Side-chain replacements in a minibinder against a Nonomuraea luciferase domain-containing protein

The target is a luciferase domain-containing protein from Nonomuraea, or possibly one domain of it.

Target sequence: MARAVAELRSWPALAVSDTRRGLTFAVRGTEILRLTGHDEVQVRLTAPAIDRLQPYLRECDQVQACQDRAWVAVHVDATPDLELLLALASVAIKEHVA

Starting binder sequence: MTKEDLIKIVASLLRDMGADNITEKDAEKFVEDMARKYGFDLNDLEDRVEILITIFKQRKKGVKYEDLEEEIEKFDKKFNN

Predicted complex (target, then binder):
Amino acid sequence: MARAVAELRSWPALAVSDTRRGLTFAVRGTEILRLTGHDEVQVRLTAPAIDRLQPYLRECDQVQACQDRAWVAVHVDATPDLELLLALASVAIKEHVA
Amino acid sequence: MTKEDLIKIVASLLRDMGADNITEKDAEKFVEDMARKYGFDLNDLEDRVEILITIFKQRKKGVKYEDLEEEIEKFDKKFNN
């Protein structure tokens, strides 16, 4: 999603890498965002943050567990989904900036 | 996501749910009232995100603005803090 990429590129905490497999964004050398397709962004929330948010995330069909328990996959096919993605990215940044 | 970001997003969500006239000031009051009623701390990023997800889910379910308070109350009781 071009709007998601444009917004995330503007965030000073994120270092962007444009790889053959797609864009990734890192905080202090740790990848926390991966664009894995046209409609999917993986977010490294960490297991503790996922546990705290689980009651809310369980109610979001757009957010699904990844095989790695520290990550969630966010499906973005409408503007409100973008706002959800950006909110979760903020959490991921906070978890990795400490 | 700052408090200001949350307020703008909530205003957009409420308009999508039928509150065509809602201003950022109205959305700010909605967010503040919700935080007071359900014990969210607007200075805490995770609490701001929890507010956003709660409203987002109701919007995805097709809940209209006039029914939103009741539907959020049902959701909160389900999770009980």

All structures and effects on binding described here are computed predictions, not measurements.

Trial 1. F79I replaces a phenylalanine in binder helix 4 that rests on target Pro55. The modelled interface improves greatly over the starting design, and the replacement is carried forward. Ile79 keeps the proline contact and also reaches target Tyr56. Elsewhere the packing shifts, with binder Ile53 gaining target Cys60, for example, and binder Val49 losing target Val91. A compact, branched side chain probably fits beside the proline and tyrosine better than a broad ring does.

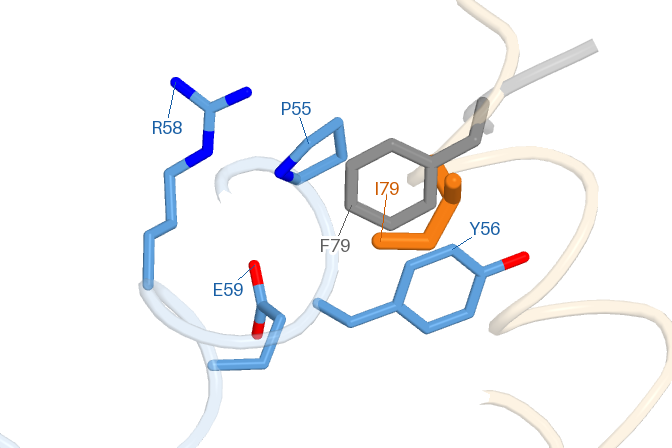
The F79I site with target Pro55, Tyr56 and Glu59, showing the old side chain in gray, the new one in orange and target residues in blue. In every panel, a dashed line is a polar contact in that particular model; only those that persist from model to model count as bonds in the text.

Trial 2. L52K and K60T both alter binder helix 3, where Leu52 grazes target Glu83, Leu84 and Ala87, and Lys60 lies at the fringe of target Asp61, Gln62 and Asp81. The variant scores far below the best design so far. No reliable bound arrangement emerges, so its contacts are unknown. A charge at position 52 may disturb hydrophobic packing, although the threonine could also be responsible.

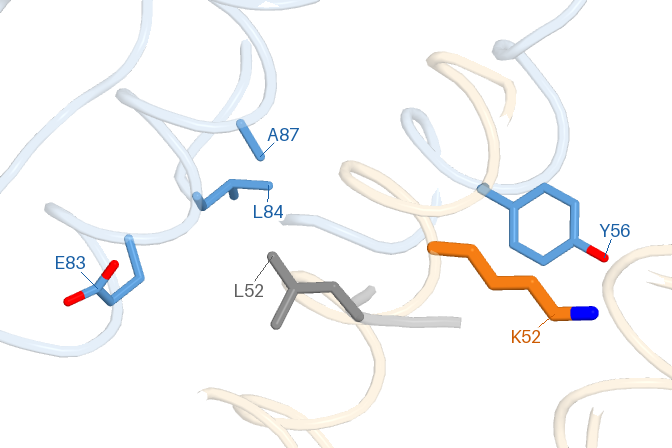
L52K near target Glu83, Leu84 and Ala87, with the variant laid onto the earlier design's pose.

Trial 3. F56L and F75L exchange two binder rings for leucines. Phe56 in helix 3 contacts target Gln62, Pro80 and Asp81, while Phe75 in helix 4 lies against target Tyr56 and Glu59. The predicted effect is strongly negative, and the binder cannot be placed with confidence. Losing the aromatic contact with the target's tyrosine is one plausible cause, but the two replacements are not tested separately.

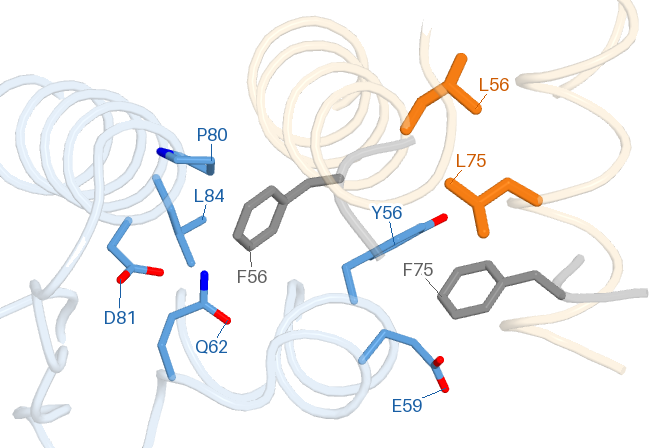
F56L and F75L with target Tyr56, Glu59, Gln62, Pro80 and Asp81.

Trial 4. E46T and R59E change charges along binder helix 3. Glu46 forms a salt bridge with target Arg52, touches Leu53 and sits near the like-charged Glu95, whereas Arg59 only brushes target Pro80. The modelled interaction gets much weaker. Thr46 still touches target Arg52 and Leu53 but cannot form the salt bridge, and the new Glu59 remains peripheral. Binder Asp47 and Glu50 now pair with the target's arginine, apparently without making up for the lost bridge, the charge reversal at position 59, or both.

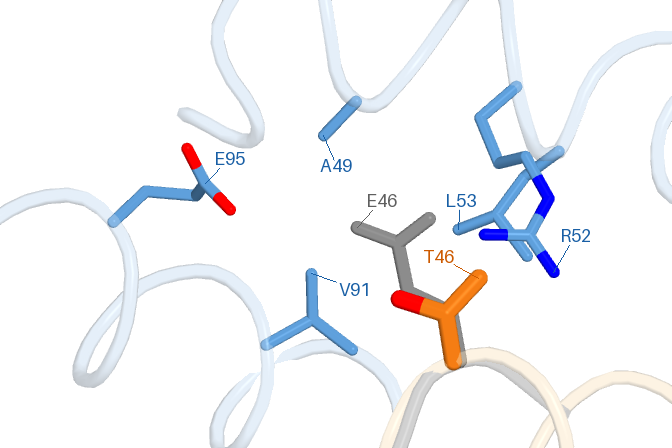
E46T beside target Arg52, Leu53 and Glu95.

Trial 5. M1F and I9L act near the binder's N-terminus. Met1, in a loop, lies on target Ala87 and makes a backbone hydrogen bond to Ser90, and Ile9 in helix 1 touches target Glu83. This variant is expected to be a weaker binder than the best design so far. Both new residues retain those contacts, while binder Phe56 loses target Gln62. Nothing at the replaced sites clearly explains the decline.

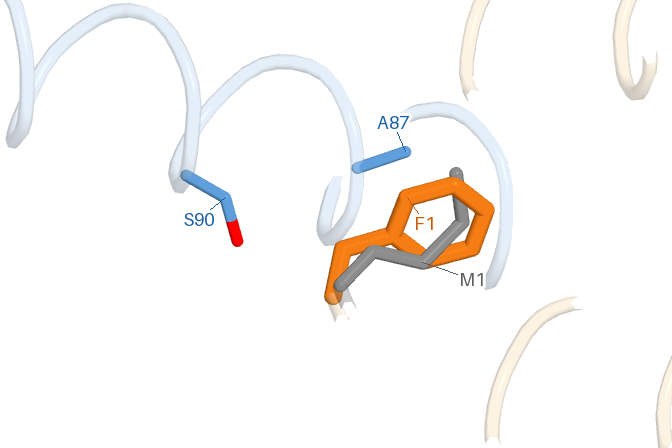
M1F beside target Ala87 and Ser90.

Trial 6. I9H and L52H put histidines in place of binder Ile9, which contacts target Glu83, and binder Leu52, which lightly touches target Glu83, Leu84 and Ala87. The modelled interface deteriorates sharply, leaving no dependable picture of the complex. Both polar residues tried at position 52 accompany large losses, so the leucine may support the binder's own fold, though each comes with a second replacement.

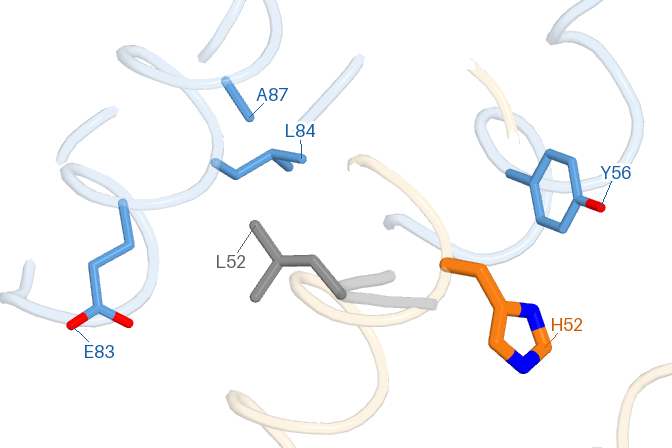
L52H with target Glu83, Leu84 and Ala87.

Trial 7. I53V and K78N shorten two binder side chains. Ile53 in helix 3 sits among target Tyr56, Cys60 and Leu84, and Lys78 in helix 4 forms a salt bridge with target Glu59. Together they score far below the best design so far, and the binding geometry is uncertain. Valine would fill less of the hydrophobic patch and asparagine cannot supply a positive charge, so either change could account for the result.

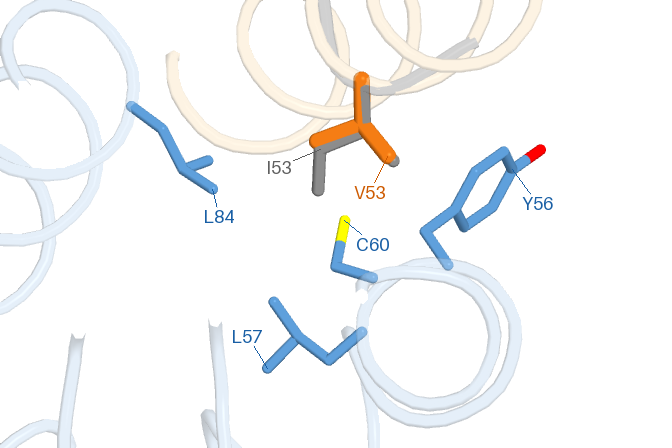
I53V among target Tyr56, Leu57, Cys60 and Leu84.

Trial 8. L45F and K60R lie at opposite ends of binder helix 3. Leu45 rests against target Ser90, Val91 and Lys94, while Lys60 has only marginal contact with target Asp61, Gln62 and Asp81. A much weaker binder is expected, and no trustworthy placement is found. Since arginine preserves the charge at a peripheral site, crowding by the rigid ring at position 45 seems the likelier cause, though it is not isolated.

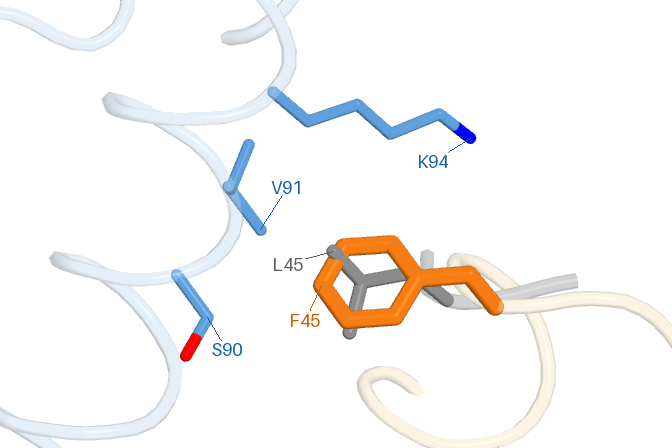
L45F beside target Ser90, Val91 and Lys94.

Trial 9. E50W and I53A affect neighbouring turns of binder helix 3, where Glu50 lies along target Leu53 and Tyr56, and Ile53 meets target Tyr56, Cys60 and Leu84. The predicted effect is large and negative. The complex is too uncertain to assign new contacts. Tryptophan may be too bulky here, and alanine would remove most of the isoleucine's packing, echoing the shortening in trial 7.

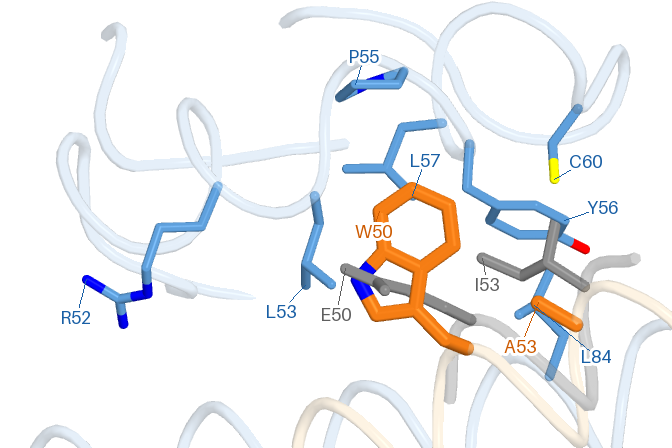
E50W and I53A with target Leu53, Tyr56, Cys60 and Leu84.

Trial 10. V49L adds one carbon to a residue in binder helix 3 that contacts target Ala87. The modelled interaction becomes far weaker, and the binder has no well-defined position on the target. As the only replacement, V49L accounts for the loss. Valine probably occupies a tight space that cannot take the longer reach of leucine.

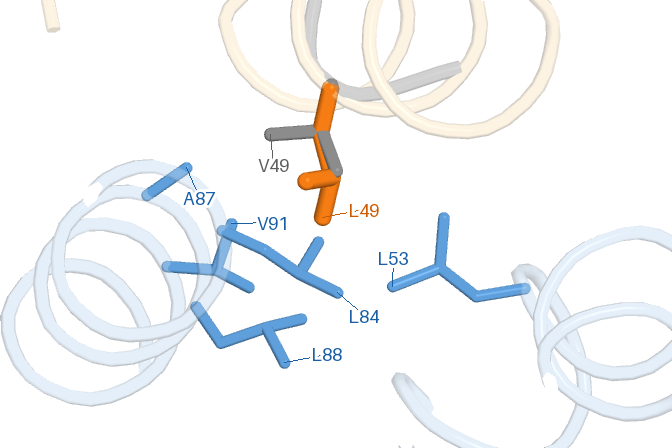
V49L among target Leu53, Leu84, Ala87, Leu88 and Val91.

Trial 11. E46W places a large aromatic residue where binder Glu46 pairs with target Arg52 and touches Leu53, close to Glu95. The design scores far below the best design so far. Trp46 spreads across target Ala49, Arg52, Leu53, Val91 and Glu95, but the salt bridge is gone, and binder Phe40, Glu50 and Ile53 lose target Tyr56, Leu53 and Cys60, respectively. Some packing is gained elsewhere, yet with trial 4 this suggests that the charge pair is worth more than broader contact.

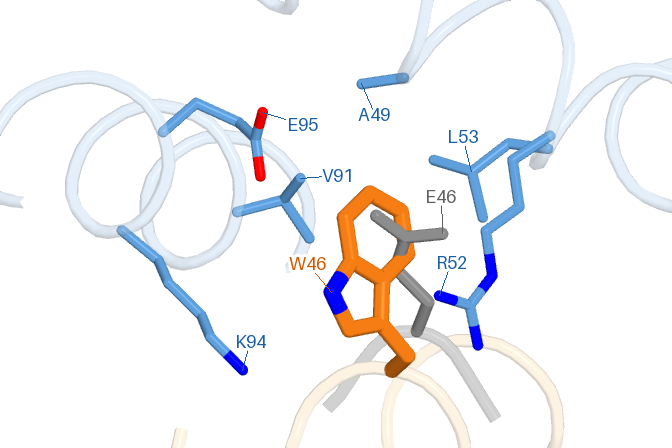
E46W with target Ala49, Arg52, Leu53, Val91 and Glu95.

Trial 12. F56S and R59H change the later turns of binder helix 3. Phe56 lies against target Gln62, Pro80 and Asp81, and Arg59 skims the same proline. The predicted effect is positive, and both replacements are carried forward. Ser56 makes no persistent contact with the target and His59 stays at the edge of target Pro80, so new contacts do not explain the gain. The large ring may have been an awkward fit on this partly polar surface, although the histidine could contribute.

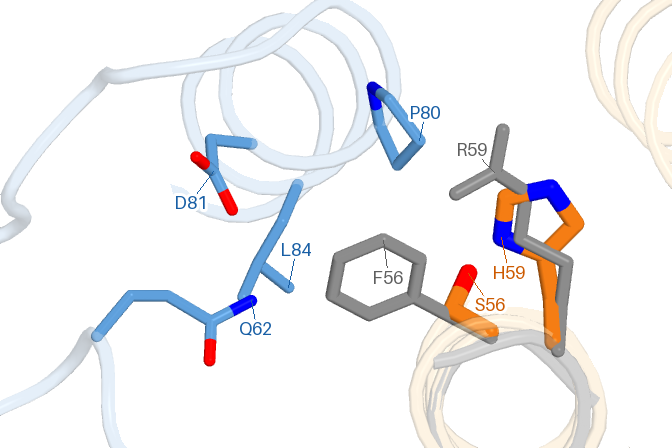
F56S and R59H near target Gln62, Pro80, Asp81 and Leu84.

Trial 13. V49M substitutes a long, flexible side chain for binder Val49, which sits against target Ala87. The modelled interface deteriorates severely, and no convincing complex is obtained. Leucine and methionine are both hydrophobic and each is costly on its own, which points to size or shape as the constraint at this position.

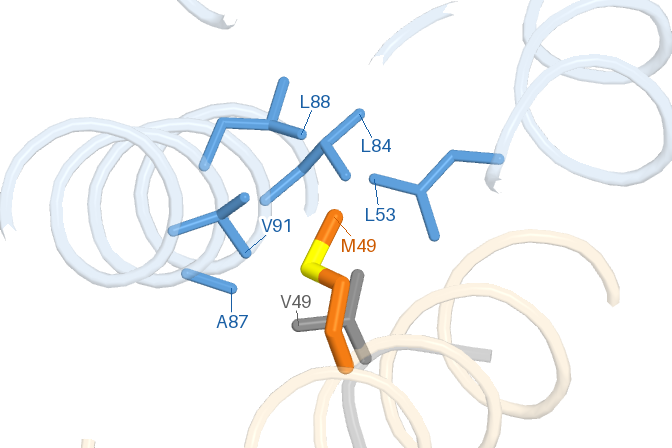
V49M among target Leu53, Leu84, Ala87, Leu88 and Val91.

Trial 14. E50D and F75I alter two binder residues that share target Tyr56, with Glu50 also touching target Leu53 and Phe75 also touching target Glu59. The variant is expected to be a much weaker binder than the best design so far. Its orientation on the target is unresolved. Aspartate keeps the charge but offers less chain for packing, and isoleucine removes the ring at position 75, as leucine does in trial 3. Either could leave the target's tyrosine less well covered.

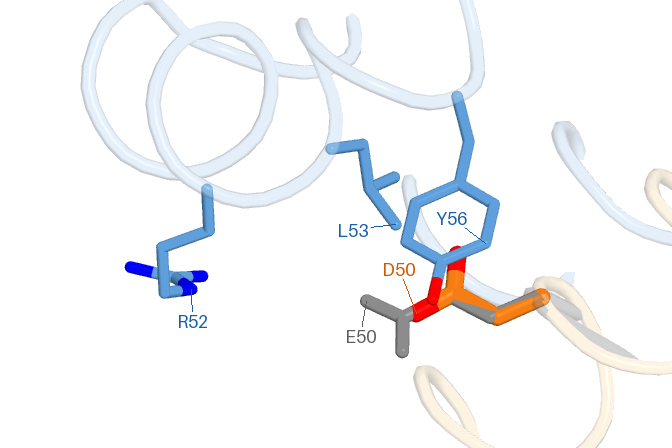
E50D near target Arg52, Leu53 and Tyr56, with the variant superimposed on the earlier design's pose.

Trial 15. M1F and I79V modify the two ends of the binder. Met1 contacts target Ala87 and Ser90, and Ile79 rests on target Pro55 and Tyr56. The modelled interaction is essentially unchanged, and neither replacement is kept. Phe1 preserves the packing and the backbone hydrogen bond, while Val79 reaches the same partners as isoleucine. Unless opposing effects cancel, a smaller branched residue appears sufficient at position 79.

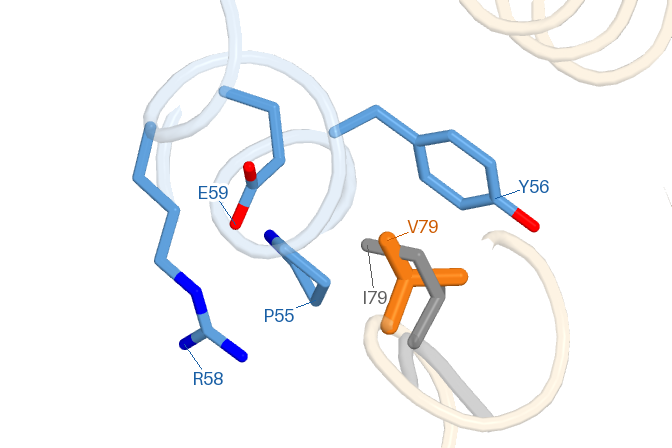
I79V beside target Pro55, Tyr56 and Glu59.

Trial 16. M1F and I9Y introduce rings at binder Met1, next to target Ala87 and Ser90, and binder Ile9, next to target Glu83. The pair scores about level with the best design so far and is not carried forward. Both positions keep their partners, and binder Leu13 gains contact with target Pro80. These sites seem to have room for rings. The two neutral results with M1F hint that I9L lies behind the decline in trial 5, although the parent design differs.

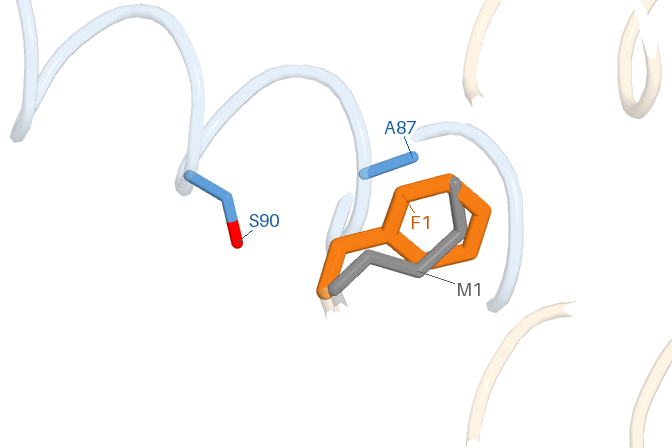
M1F with target Ala87 and Ser90.

Trial 17. E50K and S56I both fall in binder helix 3, where Glu50 runs along target Leu53 and Tyr56, and Ser56 has no lasting partner on the target. The modelled interface improves, and both replacements are kept. Lys50 retains the glutamate's contacts, Ile56 settles against target Pro80 and Leu84, and binder Leu13 also reaches that proline. The added hydrophobic packing is a likely contributor, though it is not separated from the charge reversal. Position 50 may depend more on a long, slender side chain than on the sign of its charge.

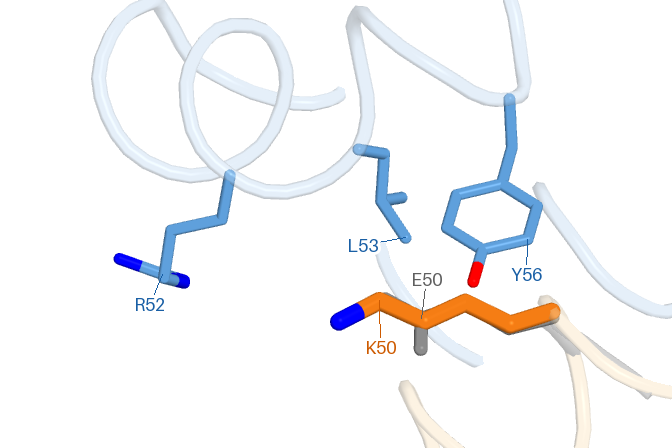
E50K beside target Arg52, Leu53 and Tyr56.

The best design overall is that of trial 17, which scores far above the starting design and differs from it by E50K, F56I, R59H and F79I.

Final binder sequence: MTKEDLIKIVASLLRDMGADNITEKDAEKFVEDMARKYGFDLNDLEDRVKILITIIKQHKKGVKYEDLEEEIEKFDKKINN

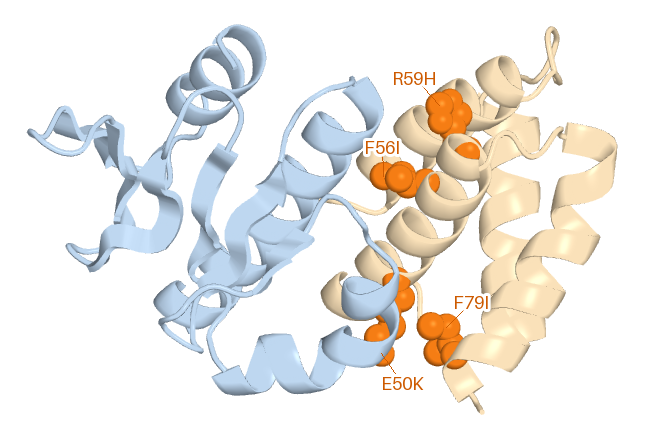
The whole final complex, with the target in pale blue, the binder in pale orange and the side chains of E50K, F56I, R59H and F79I as orange spheres.

The predictions favor a binder whose helix 3 lays closely fitted aliphatic side chains on the target's helices: Leu45 against target Ser90, Val91 and Lys94, Val49 against target Ala87, Ile53 against target Tyr56, Cys60 and Leu84, and Ile56 against target Pro80 and Leu84. Around target Tyr56, they favor a long, flexible residue at binder position 50, a phenylalanine at 75 and a compact branched residue, isoleucine or valine, at 79. Salt bridges border this packing in the final model, joining binder Glu46, Lys60 and Lys78 to target Arg52, Asp81 and Glu59, respectively. Binder position 1 seems more permissive, as its hydrogen bond uses the backbone.

The clearest changes to avoid in the binder are lengthening Val49 and trading Glu46 for tryptophan, since these are tested alone. Paired replacements argue more tentatively against shrinking Ile53, removing the ring at 75, making position 52 polar, placing leucine or histidine at 9, shortening position 50, or putting a ring at 45 or 50. Overall, the predictions favor matched shape and well-placed charge pairs over added bulk.